Side-chain swaps in a minibinder against a conserved Sulfolobaceae protein

The binder covers a stretch of β-strands and an adjoining loop on its target, a conserved protein from Sulfolobaceae. This surface mixes aliphatic and aromatic side chains with polar and charged ones, and the binder faces it with three helices and a connecting loop.

Target sequence: MSSTEEKVLEKLDYRILEINNISRSADVSCIIITNRPPASEIIEDIKKTVNVLSVFSFLSTIKAKGKVKDFIELANKDYVKFIMLDEVLVKLEELM

Starting 64-residue binder: MREAIYKALYLLTEDSDTNEEAYEAAKRNYNIYKALGEREIAEALQILIDLMERLMEEAERERQ

Predicted complex (target, then binder):
Amino acid sequence: MSSTEEKVLEKLDYRILEINNISRSADVSCIIITNRPPASEIIEDIKKTVNVLSVFSFLSTIKAKGKVKDFIELANKDYVKFIMLDEVLVKLEELM
Amino acid sequence: MREAIYKALYLLTEDSDTNEEAYEAAKRNYNIYKALGEREIAEALQILIDLMERLMEEAERERQ
């Protein structure tokens, strides 16, 4: 079994994986923890994939929102230490 | 401890948008969780507070 897949899974809050199994395109907000305070190039790289909401440089932490599948893609990045689920974003049309 | 650090980061960032707001949230949450007897999360918060204070001192020196 691939150790690369195990390393990516170790970087993800299990709730992100559970949501992905239900709907890969679910809108979520997540907290991305980086290996060191993120420089602007890292922030811009993250912005290519998800919408950055807040940067906490003294905590090596970024809040962002986007599709759950896209956060799973970000876990492959060398600068990402861990990604936690913040909240599931529910649209009114999805409830109806 | 790793899980406690991640929980602390969640607590510090849920209602904050800046490093300064996160720092004030950290001091507030430390007092709360210490009073609740949640030792591991309180220790995690203390670690983050110490880190932020060190980085704030470094940022202040660079502005001088």

All structures here are computer models, and every effect on binding is predicted from them, not measured. Each mutant is compared with the template, the best design up to that point.

1. Is predicted binding impaired by T13F? Yes, severely. In the template, Thr13 of the binder's first helix lies against target Phe56, and its backbone hydrogen-bonds to target Lys63. The mutant cannot be placed reliably on the target. A position whose backbone comes this close probably has no room for a phenyl ring, and Thr13 stays.

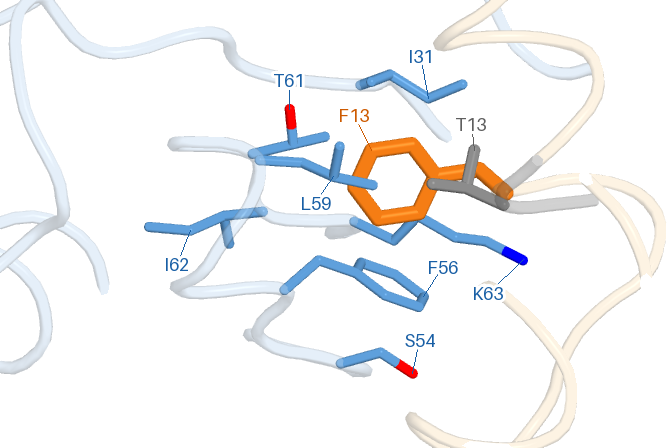
T13F, overlaid on the template's pose near target Phe56, Thr61 and Lys63, with the old side chain gray, the new one orange and target residues blue. Here and below, any dashes link polar atoms that lie close in one sampled model; only those that persist from model to model count as bonds in the text.

2. Does L9K hurt or help modelled binding? It hurts badly. The binder's Leu9, also on the first helix, touches target Ile33 and Leu59, and with lysine no convincing complex forms. Burying a charge between these hydrocarbon side chains would likely mean shedding water with little in return. The swap is dropped.

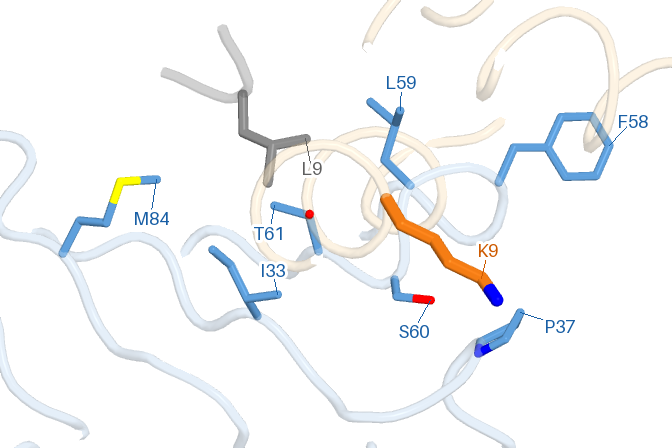
L9K on the template's pose, among target Ile33, Leu59, Thr61 and Met84.

3. In which direction do N19H and L55M together push predicted binding? Steeply downward. Asn19, on the binder's second helix, nestles against target Phe56 and Phe58 and hydrogen-bonds to target Ser57 and the backbone of Ser57 and Phe58. Leu55, on the third helix, also meets target Phe58. The mutant has no dependable binding geometry. Disrupted hydrogen bonds are a plausible cause, but the pair cannot separate the swaps, and neither is kept.

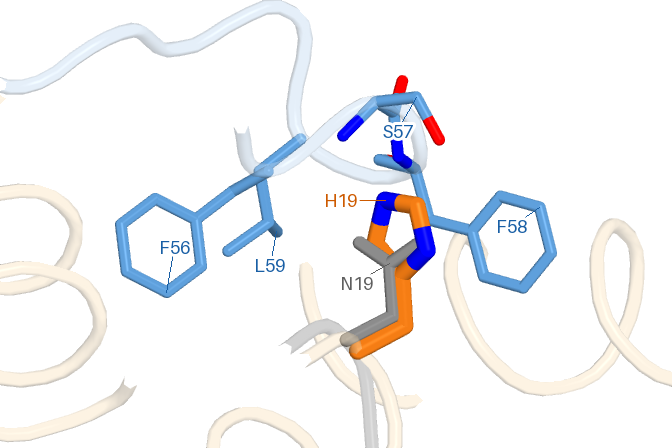
N19H on the template's pose, beside target Phe56, Ser57 and Phe58.

4. Which way would you expect Y6F to shift affinity? Neither way; predicted affinity is about the same. Either ring at this first-helix position rests on target Ile33, Phe82 and Met84, suggesting that the hydroxyl matters little. The binder's Tyr10 gains hydrogen bonds to target Arg15 and the backbone of target Leu85, without evident benefit. The template retains Tyr6.

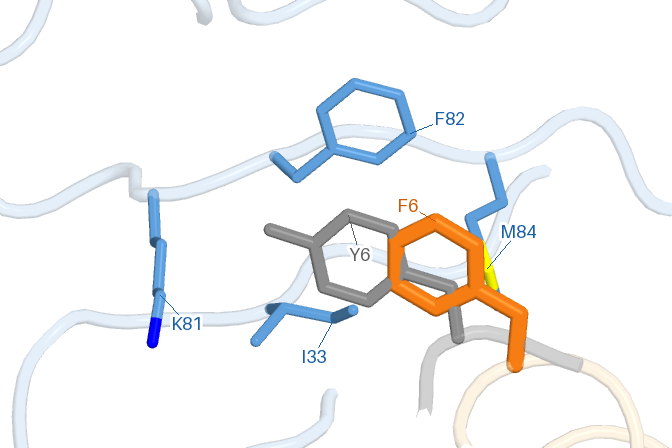
Y6F with target Ile33, Phe82 and Met84.

5. Is computed binding gained or reduced with A22F? Greatly reduced. Ala22, on the binder's second helix, sets its methyl group against target Phe56, whereas the mutant finds no well-defined position. Two aromatic rings can pair favorably, but a gap that fits a methyl group probably cannot take a ring without forcing the proteins apart. Alanine remains.

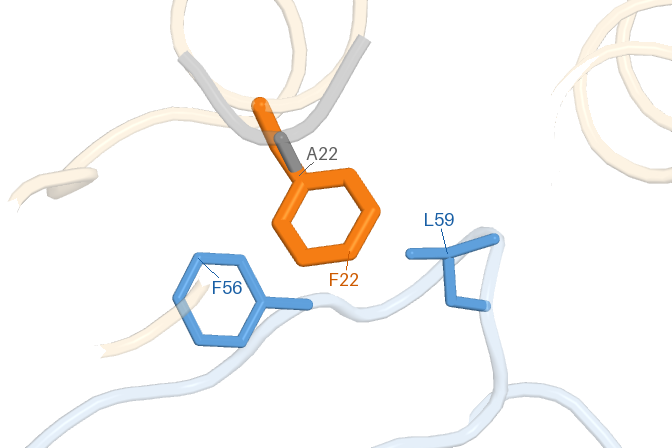
A22F with target Phe56 and Leu59.

6. Does the N19W mutant show higher predicted affinity than the template? No, far lower. The binder's Asn19 is now replaced alone, and again no trustworthy complex emerges. Tryptophan is probably too bulky for the space beside target Phe56 and Phe58, and it cannot both donate and accept hydrogen bonds along the target loop as the small amide can. Asn19 is retained.

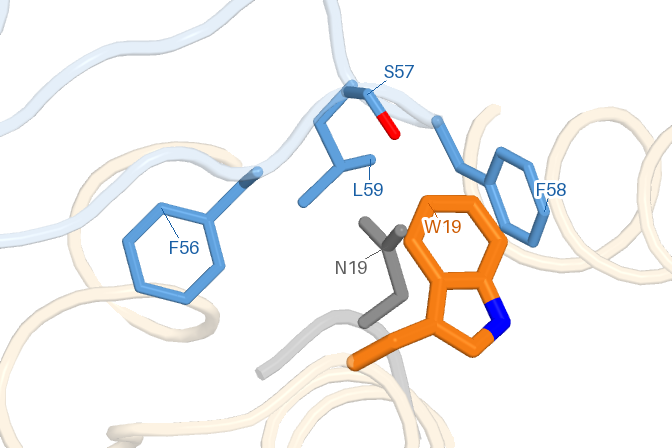
N19W on the template's pose, next to target Phe56, Ser57 and Phe58.

7. Is modelled binding impaired by L55K? Not at all; it is enhanced. Lysine lies against target Phe58, as leucine does, and elsewhere the backbone of the binder's Glu14 gains a hydrogen bond to target Lys63. Lysine's long hydrocarbon stem may preserve the ring contact while its charged tip reaches water. This mutant becomes the template.

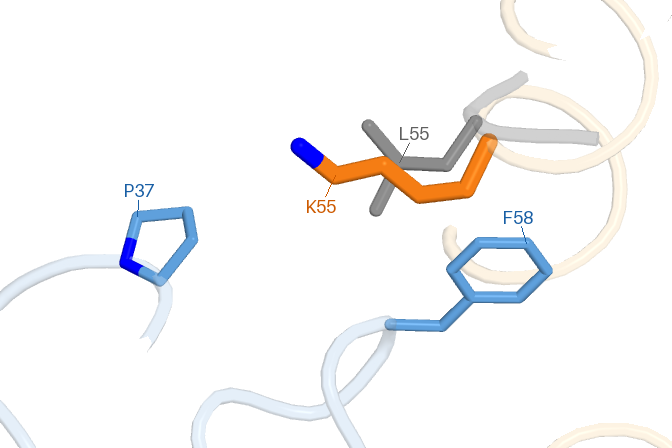
L55K with target Pro37 and Phe58.

8. Does L12A hurt or help predicted binding? It helps. Leu12, on the binder's first helix, leans on target Leu59, which alanine only grazes. Meanwhile the binder's Met52 gains contact with target Phe58, and its Glu14 comes close to the similarly charged target Asp86. A smaller side chain may let the helices settle better, though the contacts alone do not establish why. Ala12 is carried forward.

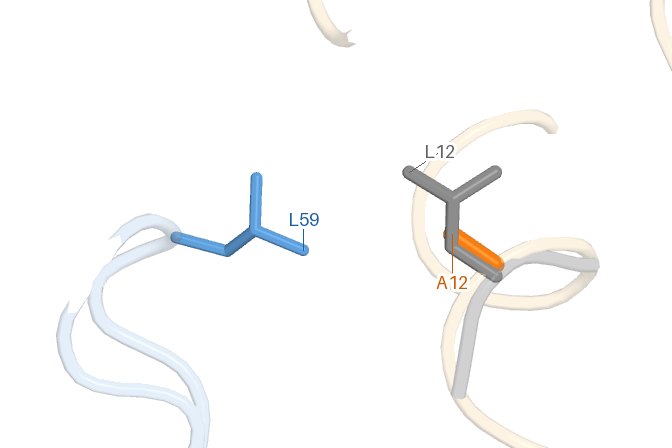
L12A with target Leu59.

9. In which direction do L9I and E14Q together push computed binding? Upward. Ile9 keeps leucine's contact with target Ile33 and exchanges target Leu59 for Thr61 and Met84, so it lies more fully on the strands. Further along the same helix, Gln14 preserves the backbone hydrogen bond to target Lys63 while removing a negative charge near target Asp86. Either change could contribute, and both enter the template.

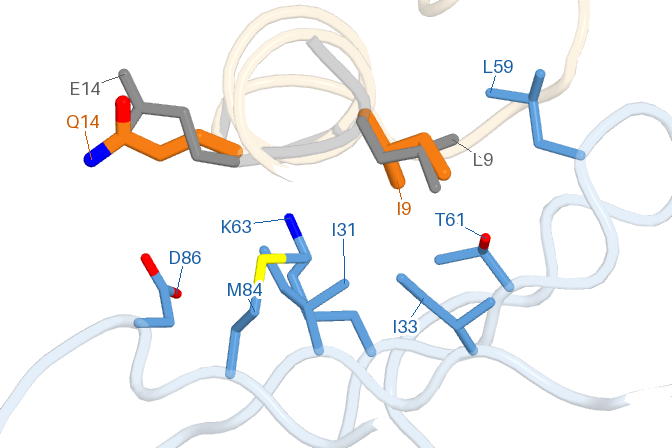
L9I and E14Q with target Ile33, Thr61, Lys63, Met84 and Asp86.

10. Which way would you expect I9L to shift affinity? Downward; it is predicted to drop. Leucine returns to target Ile33 and Leu59 and gives up target Thr61 and Met84. Because the binder's Gln14 is unchanged, this reversal shows that isoleucine has a benefit of its own. The two side chains are isomers, so branching near the backbone apparently suits these strands better. Ile9 stays.

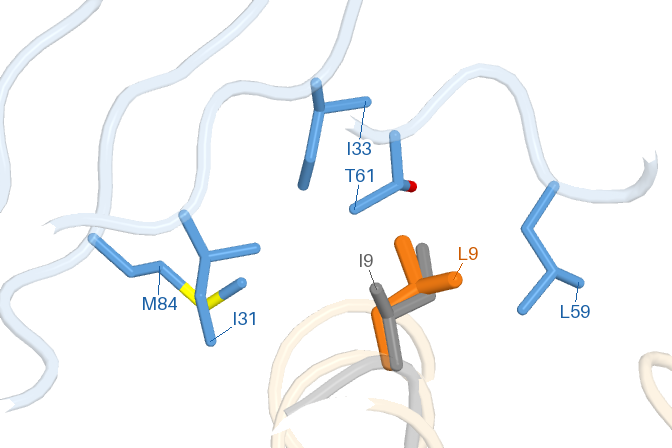
I9L with target Ile33, Leu59, Thr61 and Met84.

11. Is predicted binding gained or reduced with K55D? Sharply reduced. Aspartate still touches target Phe58, so a lost contact does not explain the fall. Both leucine and lysine offer the ring a substantial hydrocarbon surface, whereas short aspartate probably holds its negative charge uncomfortably near it. The template keeps Lys55.

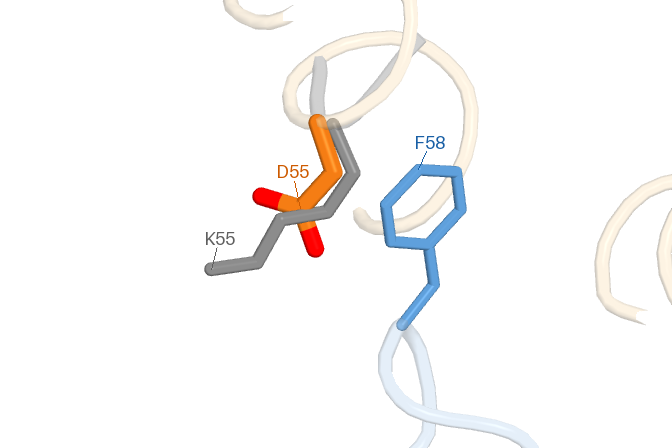
K55D with target Phe58.

12. Does the M56Q mutant show higher modelled affinity than the template? No, the two are comparable. Methionine and glutamine both reach target Phe58 from the binder's third helix. Their similar length and flexibility may matter more here than their difference in polarity. With nothing gained, Met56 remains.

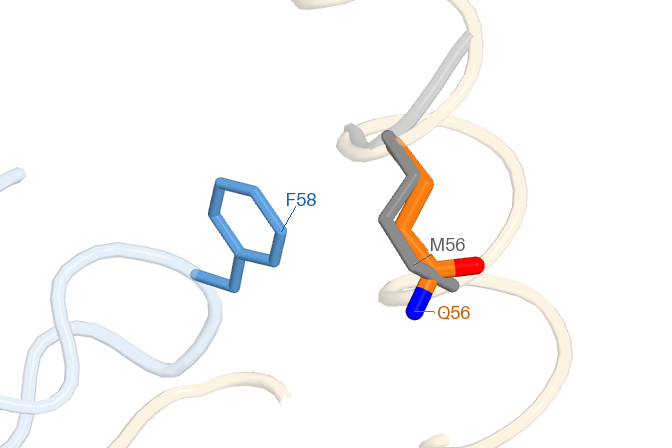
M56Q with target Phe58.

13. Is predicted binding impaired by Q14S? No, it improves. Serine maintains the backbone hydrogen bond to target Lys63 and adds a hydrogen bond to target Asp86, although the binder's Tyr10 loses contact with target Met84. The short hydroxyl side chain seems well placed to engage a carboxylate that glutamate would repel and glutamine leaves unbonded. Ser14 joins the template.

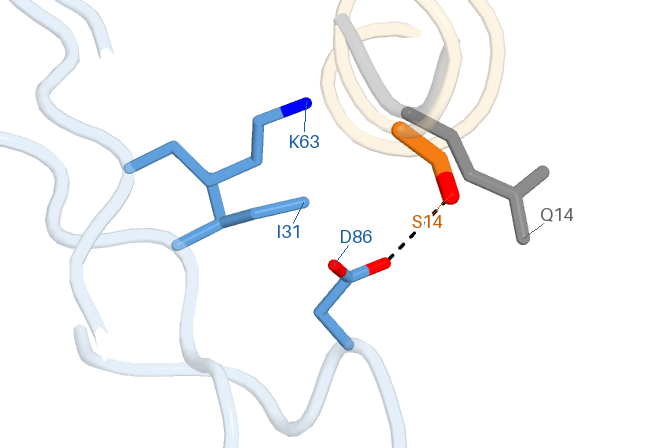
Q14S with target Ile31, Lys63 and Asp86.

14. Do D17E and K55R together hurt or help computed binding? They hurt. Asp17, in the binder's loop, hydrogen-bonds to target Ser54, while the longer glutamate loses that bond and merely brushes target Ser54 and Phe56. Arg55 keeps lysine's contact with target Phe58 and adds a hydrogen bond to that residue's backbone. The loss in the loop may outweigh this addition, but neither swap is tested alone. Both are discarded.

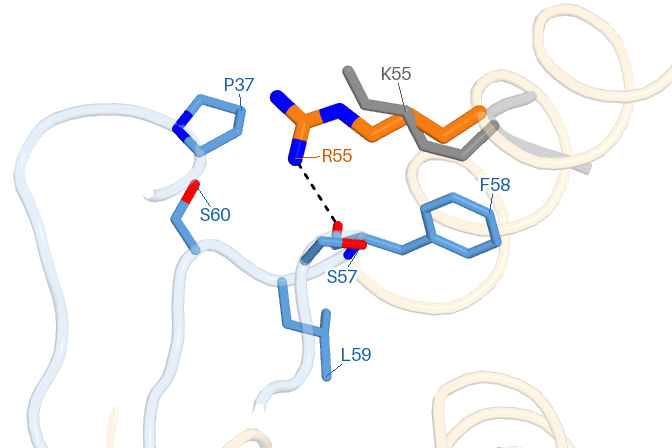
K55R with target Pro37, Ser57, Phe58 and Leu59.

15. In which direction do Y6N and T18K push predicted binding? Far downward. In the current template, Tyr6 covers target Ile33 and Phe82, while Thr18 in the binder's loop only skims target Phe56. The mutant yields no credible docked arrangement. Trading a broad ring for a small amide could leave the hydrophobic patch uncovered, although the new lysine may share the blame. Neither is adopted.

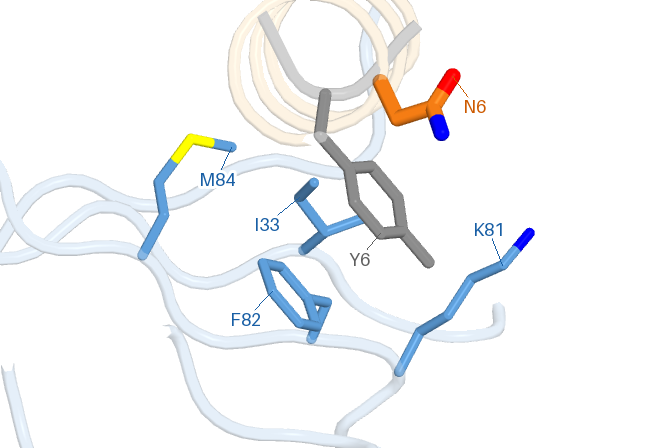
Y6N on the template's pose, near target Ile33, Phe82 and Met84.

16. Which way would you expect Y6E to shift affinity? Downward; modelled affinity falls. Glutamate still reaches target Phe82 but loses tyrosine's contact with target Ile33. Since phenylalanine serves about as well as tyrosine, this position seems to favor a wide nonpolar surface, which a narrow, charged side chain lacks. Tyr6 is kept.

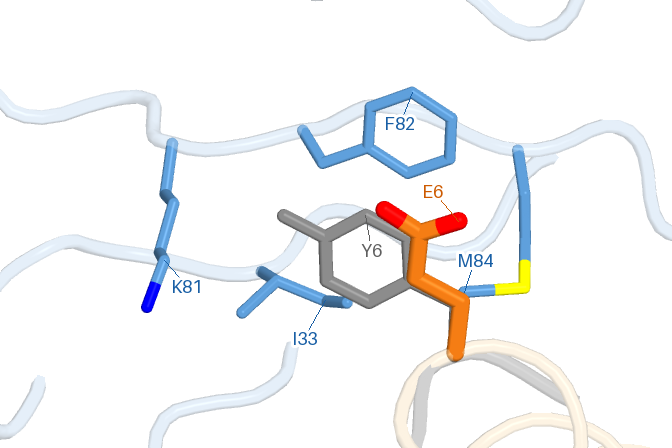
Y6E with target Ile33, Lys81, Phe82 and Met84.

The best design overall is mutant 13. It differs from the start by L9I, L12A, E14S and L55K, and it is predicted to bind far better, with a confidently modelled interface.

Final binder sequence: MREAIYKAIYLATSDSDTNEEAYEAAKRNYNIYKALGEREIAEALQILIDLMERKMEEAERERQ

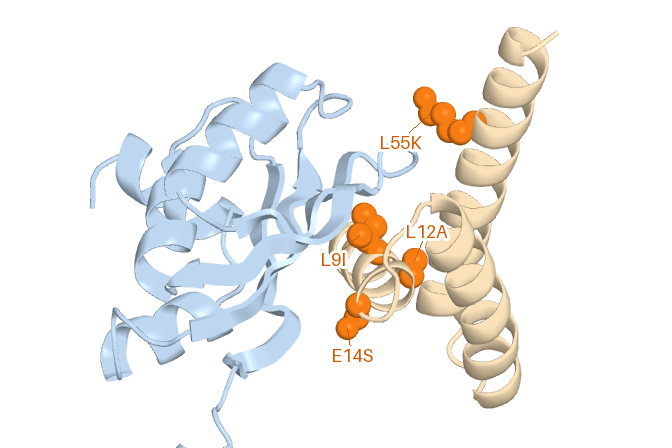
The final complex, with the target pale blue, the binder pale orange and the side chains that differ from the start as orange spheres.

On the target's strands, the predictions favor nonpolar side chains of a fitting shape: an aromatic ring at binder position 6 over target Ile33 and Phe82, and isoleucine at position 9 against target Ile33, Thr61 and Met84. Around target Phe56 and the neighboring loop they favor compact residues, namely the binder's Thr13, Ala22 and hydrogen-bonding Asn19, with alanine preferred to leucine at position 12.

Short polar side chains suit the other hydrogen bonds, with binder Ser14 facing target Asp86 and, less certainly, binder Asp17 facing target Ser54. Beside target Phe58, lysine fares best at binder position 55, while position 56 accepts methionine or glutamine. The models argue against large rings at binder positions 13, 19 and 22, lysine at position 9, and acidic side chains at positions 6 and 55.